# Side chains at the interface of a nanobody and an anti-sigma factor antagonist

The starting design was a 118-residue nanobody that sat against helices and neighbouring loops of an anti-sigma factor antagonist from Thiotrichaceae. All structures and binding effects here are model predictions, and experiments might show something different.

Target sequence: MQVSTQTQGRFTIATILDTRMDATIAPQLKHSIAQLINEGHNCIILDISAVTFMDSSSLGALVSLLKMLGNRGDLIITGARGIVADLFKLTRMDRVFRMAVDVDTALGASLATA

Starting nanobody: EVQLVESGGGVVQPGGSLRLSCAASGFTISSYFMAWYRQAAGIERELIASISDFGLIFYVDSVKGRFTISRDNSENTMYLQMNSLRAEDTGLYYCARIDLGFDLKRYWGQGTLVTVSS

The two are predicted to dock like this:
Amino acid sequence: MQVSTQTQGRFTIATILDTRMDATIAPQLKHSIAQLINEGHNCIILDISAVTFMDSSSLGALVSLLKMLGNRGDLIITGARGIVADLFKLTRMDRVFRMAVDVDTALGASLATA
Amino acid sequence: EVQLVESGGGVVQPGGSLRLSCAASGFTISSYFMAWYRQAAGIERELIASISDFGLIFYVDSVKGRFTISRDNSENTMYLQMNSLRAEDTGLYYCARIDLGFDLKRYWGQGTLVTVSS
């Protein structure tokens, strides 16, 4: 699993470089992001714009991370498109996760309220 | 062969209750994203409740607090407990298995009719 990280203000931008988010990487994804949370990075933008496939294992990992943050921080999903965006809409996970079209939109909305 | 069979529909007065069942065969219900859809006359089917294979339950606002989705793994059956029924709840109720992946295929039952009328 390949993740690129970058810091912008209070946000940590975690970019998933893999094209598949499935059962083979779901534990590693959960572990990697959980470590960011444990290090004090509680406001996370997860950029999945490179991802072309997701299954229930990776979706479950994202839900676990959201529960881990609780009200201590924020998890924003950006860049879902194609069949991945359809998956979020079909399952109504677009109602569970805070989502934005891209990283700049997520940053703009959050920074405007600081 | 994947099969879903709904039952439990009927005629009920406003404020009444019904319990819908979805018996599944050909697969283990707890391993899949499962949902209830409702189709009122002249409207496309709409997802109203779901239960994921990772334990997350979702309801649309119009049924939240009145409907409860659940499953019994020993019976391989999904349920929808519907309380405080209203006239607008009238419609065909379908259970569905949603395959998360490339095709997002949905497998449907035949539907069970719920009529809420005095």

Residues are numbered sequentially along each chain, without an antibody numbering scheme. In the binder's CDR2 loop, D53 hydrogen-bonded to target S56, while F54, L56 and F58 covered a surface that included target L59, V63, R92 and M93. CDR3 lay mainly against target I83, D86, L87 and L90, and F33 of CDR1 rested on target T91.

## 1. Position 52

Substituting S to F at position 52 was predicted to stabilize the complex greatly. Serine had made no consistent contact, whereas the ring reached target L59, T91 and M93, probably filling a hydrophobic gap. Although binder F102 lost its packing against target F53, this design became the running best.

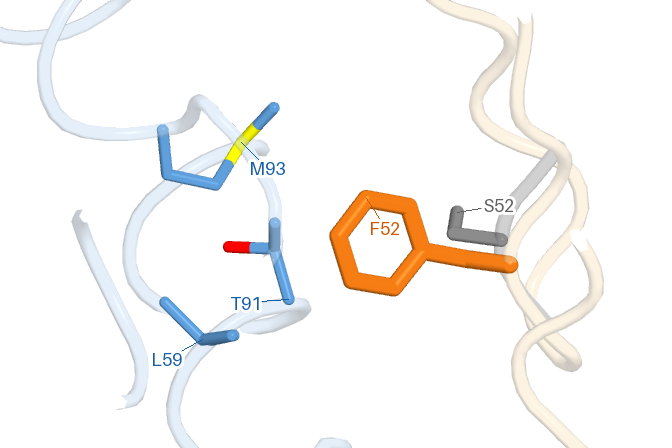
S to F at position 52 beside target L59, T91 and M93, with the old side chain gray, the new one orange and target residues blue. Here and below, any dashes link polar atoms that lie close in one sampled model; the text counts only contacts that most of the models share.

## 2. Position 52

With F to N at position 52, computed binding fell sharply. The design could not be placed reliably, but a small polar amide presumably could not replace the ring against target L59, T91 and M93.

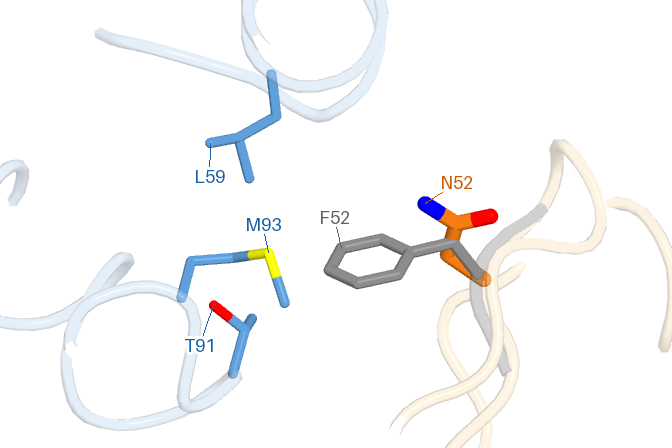
F to N at position 52, overlaid on the earlier design's pose, with target L59, T91 and M93.

## 3. Position 103

Changing D to S at position 103 left computed binding about level. Both side chains only grazed target I83. Binder F102 regained target F53 while binder L104 lost target L90, and the substitution was not kept.

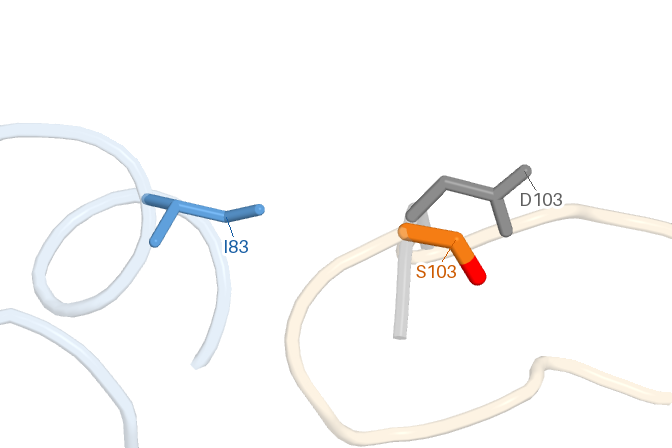
D to S at position 103, near target I83.

## 4. Position 50

The substitution S to Q at position 50 was predicted to destabilize the complex. Serine had only brushed target T91; glutamine pressed against it and hydrogen-bonded to its backbone. However, binder F52 lost target L59, and binder L104 lost target D86 and L87, so the new bond may have cost more in packing than it returned.

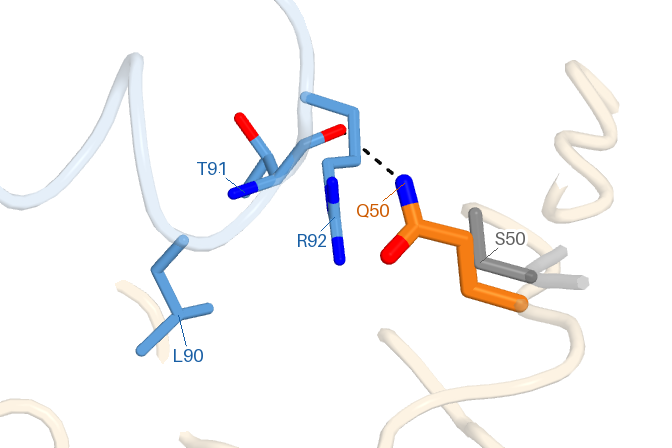
S to Q at position 50, with target L90, T91 and R92.

## 5. Position 101

G to F at position 101 sent computed binding steeply down. Glycine had lain lightly against target F53, M54, D55 and L87, and the new ring settled on F53. That contact does not explain the drop, though the binder loop may benefit from glycine's small size or backbone freedom.

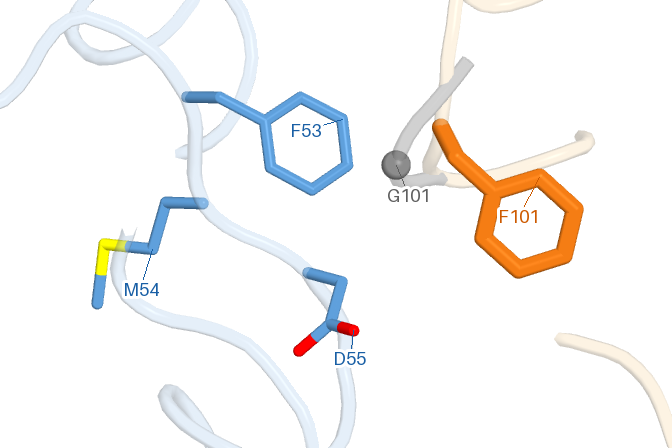
G to F at position 101, beside target F53, M54 and D55.

## 6. Positions 100 and 101

Together, L to T at position 100 and G to K at position 101 left computed binding essentially unchanged. Threonine kept leucine's contact with target L87, gave up T91 and formed hydrogen bonds with target S56, while lysine lay against target D55. Binder F52 also reached target S56, but binder D53 lost its bond there and binder F54 lost target L59. Gains and losses may have cancelled, and neither substitution was kept.

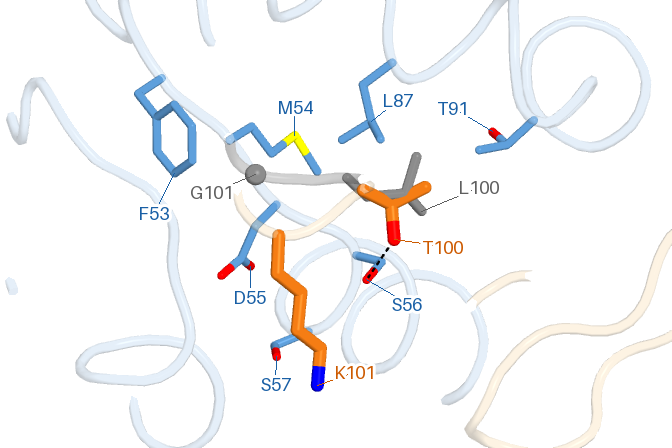
L to T at position 100 and G to K at position 101, with target residues including D55, S56, L87 and T91.

## 7. Positions 98 and 101

Pairing I to W at position 98 with G to K at position 101 was predicted to destabilize the complex severely. No dependable binding geometry emerged. Lysine had been tolerated in design 6, which casts suspicion on bulky tryptophan where isoleucine had met target L90, but neither substitution was tested alone.

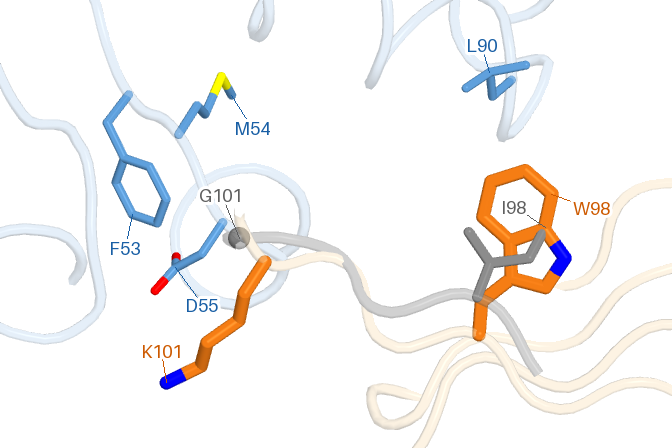
I to W at position 98 and G to K at position 101, with target F53, M54, D55 and L90.

## 8. Position 106

Computed binding held about steady after R to I at position 106. Arginine had rested on target L90 and isoleucine hardly reached it, suggesting that this contact contributed little. The running best kept arginine.

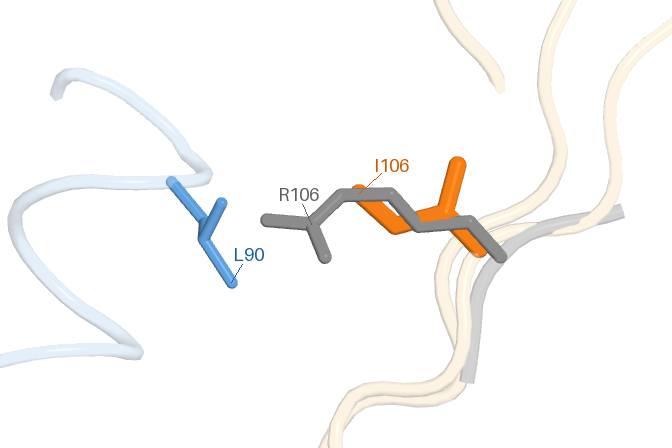
R to I at position 106, near target L90.

## 9. Position 52

F to P at position 52 lowered computed binding. Proline held none of the ring's contacts with target L59, T91 and M93, and binder L56 also lost target M93. Like serine and asparagine, it probably offered too little hydrophobic reach.

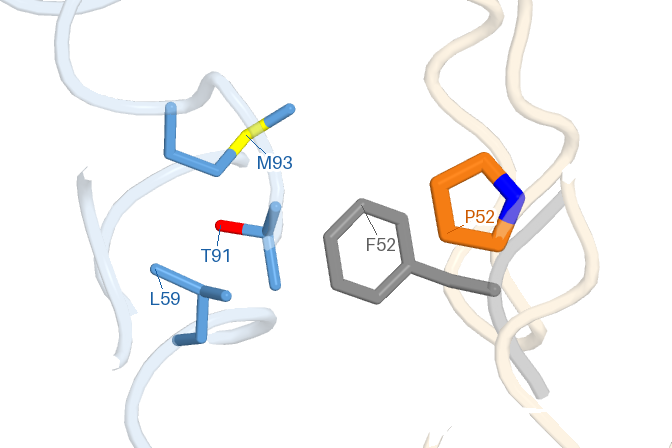
F to P at position 52, with target L59, T91 and M93.

## 10. Positions 53 and 101

A design combining D to T at position 53 and G to Y at position 101 showed a large fall in computed binding. Its placement was too uncertain to read contacts. Disturbing aspartate's hydrogen bond to target S56 could have contributed, as could another ring in place of glycine.

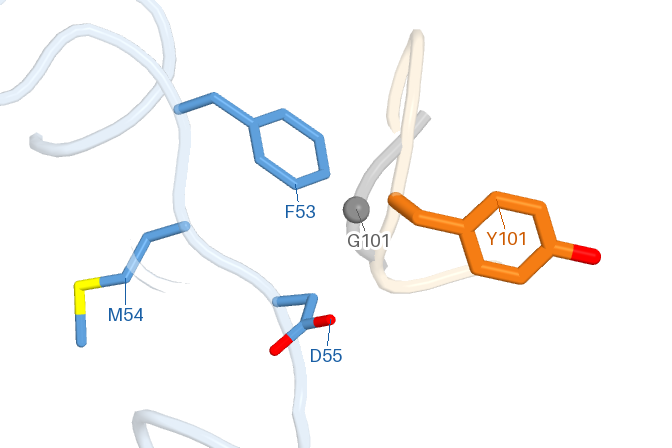
G to Y at position 101, beside target F53, M54 and D55.

## 11. Positions 101 and 104

G to Y at position 101, this time with L to I at position 104, was predicted to destabilize the complex greatly. Leucine had fitted against target I83, D86, L87 and L90, but the new design had no trustworthy pose to compare. Isoleucine's branching near the backbone, tyrosine's bulk or both may have been responsible.

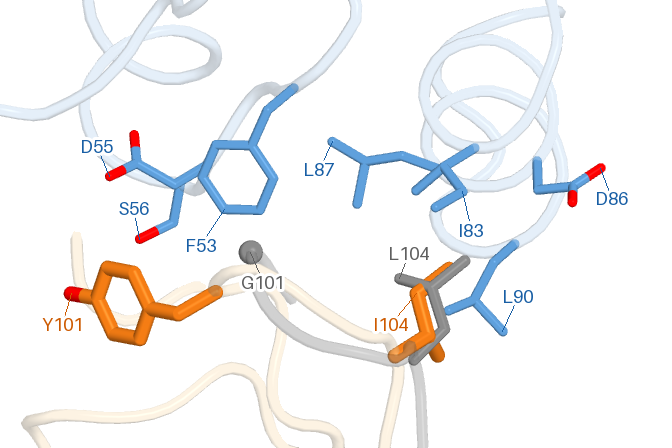
G to Y at position 101 and L to I at position 104, with target residues including F53, I83, D86, L87 and L90.

## 12. Positions 98 and 101

After I to D at position 98 and G to I at position 101, computed binding dropped far below the running best. The bound arrangement was unresolved. A charge beside hydrophobic target L90 and a stiffer binder loop are both plausible costs, and this design could not separate them.

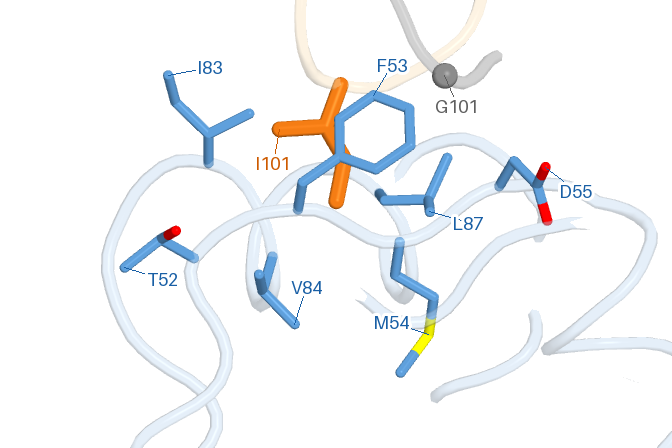
G to I at position 101, with target residues including F53, M54, D55 and L87.

## 13. Position 104

L to Y at position 104 was predicted to destabilize the complex. Tyrosine retained leucine's contacts with target I83, D86, L87 and L90 and added a hydrogen bond to the I83 backbone. Binder D61 also gained a salt bridge with target R95. These apparent gains leave the decline unexplained.

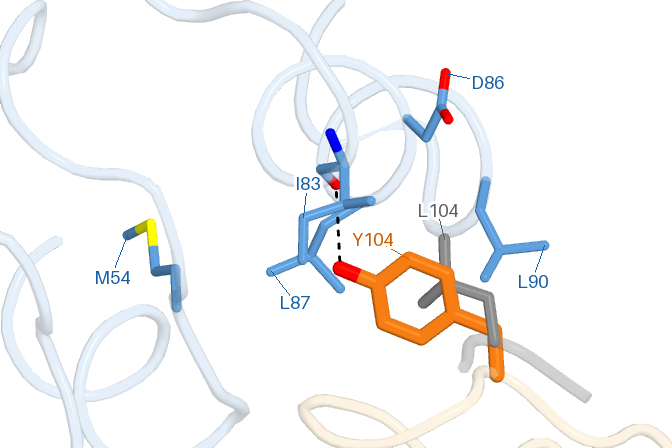
L to Y at position 104, among target M54, I83, D86, L87 and L90.

## 14. Position 53

With D to Q at position 53, computed binding went down sharply. Glutamine still hydrogen-bonded to target S56, but binder F52 lost target T91 and binder F54 lost target S56. The longer, uncharged side chain may have kept the bond at the expense of its aromatic neighbours.

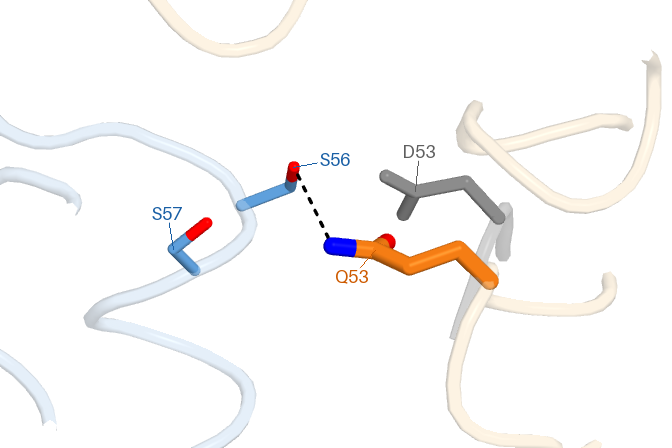
D to Q at position 53, beside target S56 and S57.

## 15. Position 58

F to Q at position 58 raised computed binding. In the running best, the ring had lain against target R92 and V96. Glutamine instead hydrogen-bonded to the backbone of target T91 and contacted M93, while binder V60 picked up target R92. An amide may suit this spot because it can satisfy a backbone polar group, which a phenyl ring cannot. This design became the running best.

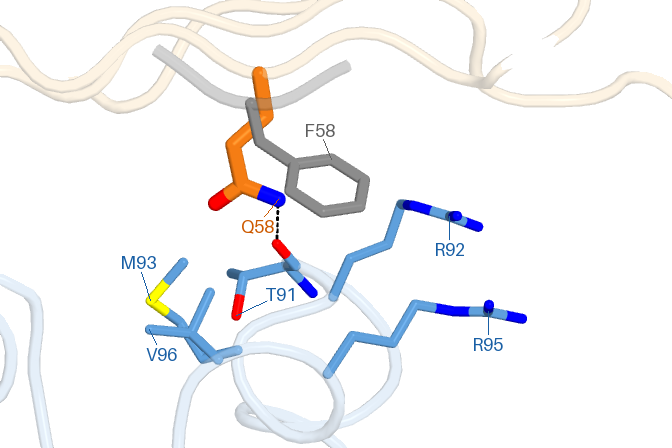
F to Q at position 58, with target T91, R92, M93, R95 and V96.

## 16. Position 33

Substituting F to L at position 33 was predicted to destabilize the complex. Leucine only skimmed target T91, where the ring had rested, and binder Q58 lost its new hydrogen bond. A backbone bond from binder G101 to target M54 and packing of binder F102 against target F53 apparently did not compensate.

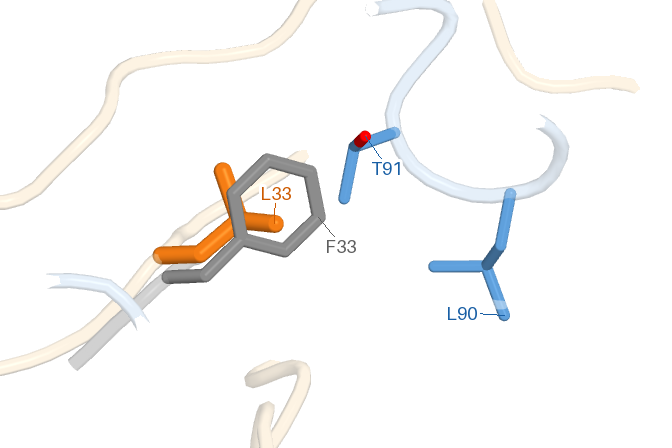
F to L at position 33, near target L90 and T91.

## 17. Position 103

D to V at position 103 brought computed binding down. A faint contact with target I83 disappeared and binder Q58 gained target R92, which explains little. Since serine had been tolerated earlier, this part of the loop may prefer a polar residue to a branched hydrophobic one.

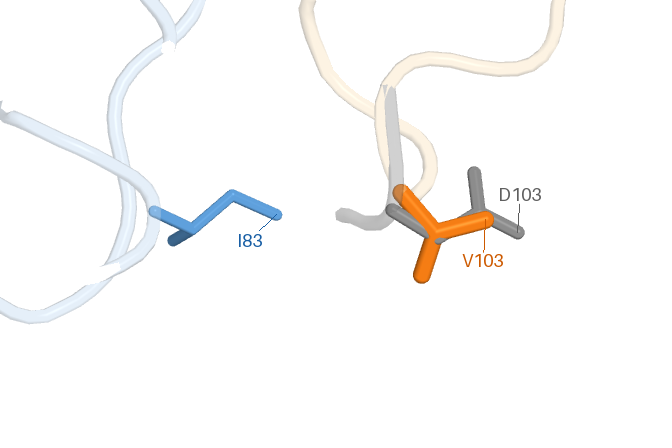
D to V at position 103, near target I83.

## 18. Positions 56 and 102

Combining L to F at position 56 with F to S at position 102 was predicted to stabilize the complex. Leucine had contacted target M93, whereas the larger ring spanned target V63, M93 and V96. At position 102, old and new side chains alike just brushed target F53 and I83, and elsewhere binder Q58 gained target R92. Broader hydrophobic coverage may have helped, but the substitutions were not tested separately. Both entered the running best.

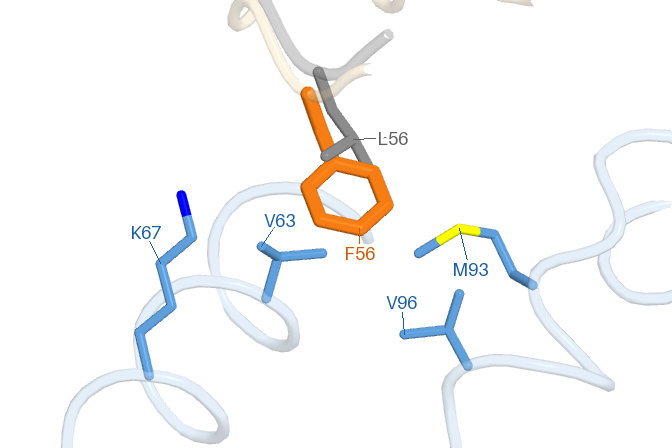
L to F at position 56, with target V63, K67, M93 and V96.

## 19. Position 101

Following G to V at position 101, computed binding went down. Valine leaned on target F53, where glycine had only skirted target F53, M54 and D55. As with phenylalanine, closer contact may not have repaid the loss of room or flexibility, and glycine stayed.

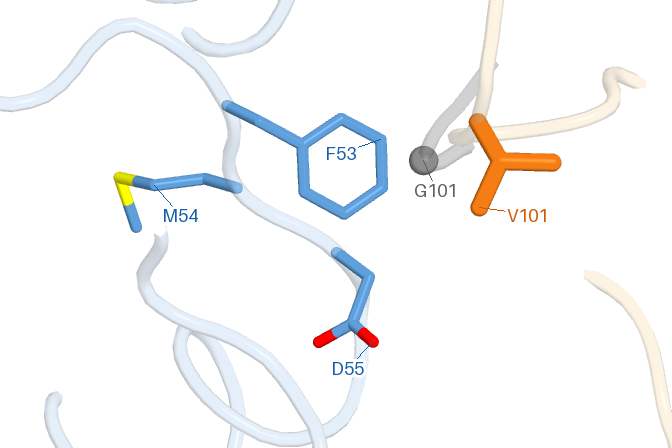
G to V at position 101, beside target F53, M54 and D55.

## What this target wants from a binder

Design 18 was the best overall, with computed binding far above the start. It carried S to F at position 52, L to F at position 56, F to Q at position 58 and F to S at position 102, and its interface was predicted with confidence.

Final nanobody: EVQLVESGGGVVQPGGSLRLSCAASGFTISSYFMAWYRQAAGIERELIASIFDFGFIQYVDSVKGRFTISRDNSENTMYLQMNSLRAEDTGLYYCARIDLGSDLKRYWGQGTLVTVSS

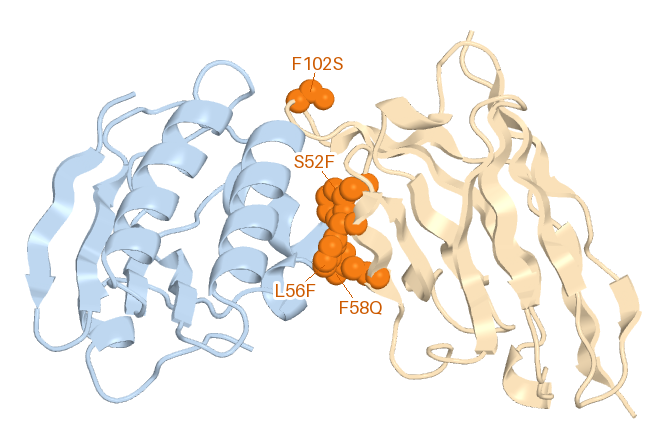
The whole final complex, with the target pale blue, the binder pale orange and side chains that differ from the start as orange spheres.

The predictions favor aromatic CDR2 side chains over the target's hydrophobic surface at L59, V63, M93 and V96. Binder F52 has the clearest support, with F54 and F56 extending the coverage. Around target T91, they favor a ring at binder position 33 and a glutamine at 58 that reaches the target backbone. At binder position 53, short aspartate is the preferred partner for target S56.

In CDR3, the favored design keeps aliphatic I98, L100 and L104 against the target helix bearing I83, L87, L90 and T91. Glycine is the safest choice at binder position 101, where the only tolerated replacement was lysine paired with T100. Binder positions 102, 103 and 106 appear more forgiving, although 103 fared better when polar.

The predictions argue against shrinking the binder's rings at 33 or 52 and against aromatic or branched residues at 101. They also disfavor glutamine at 50 or 53 and tyrosine at 104: each formed a hydrogen bond with the target, yet computed binding went down.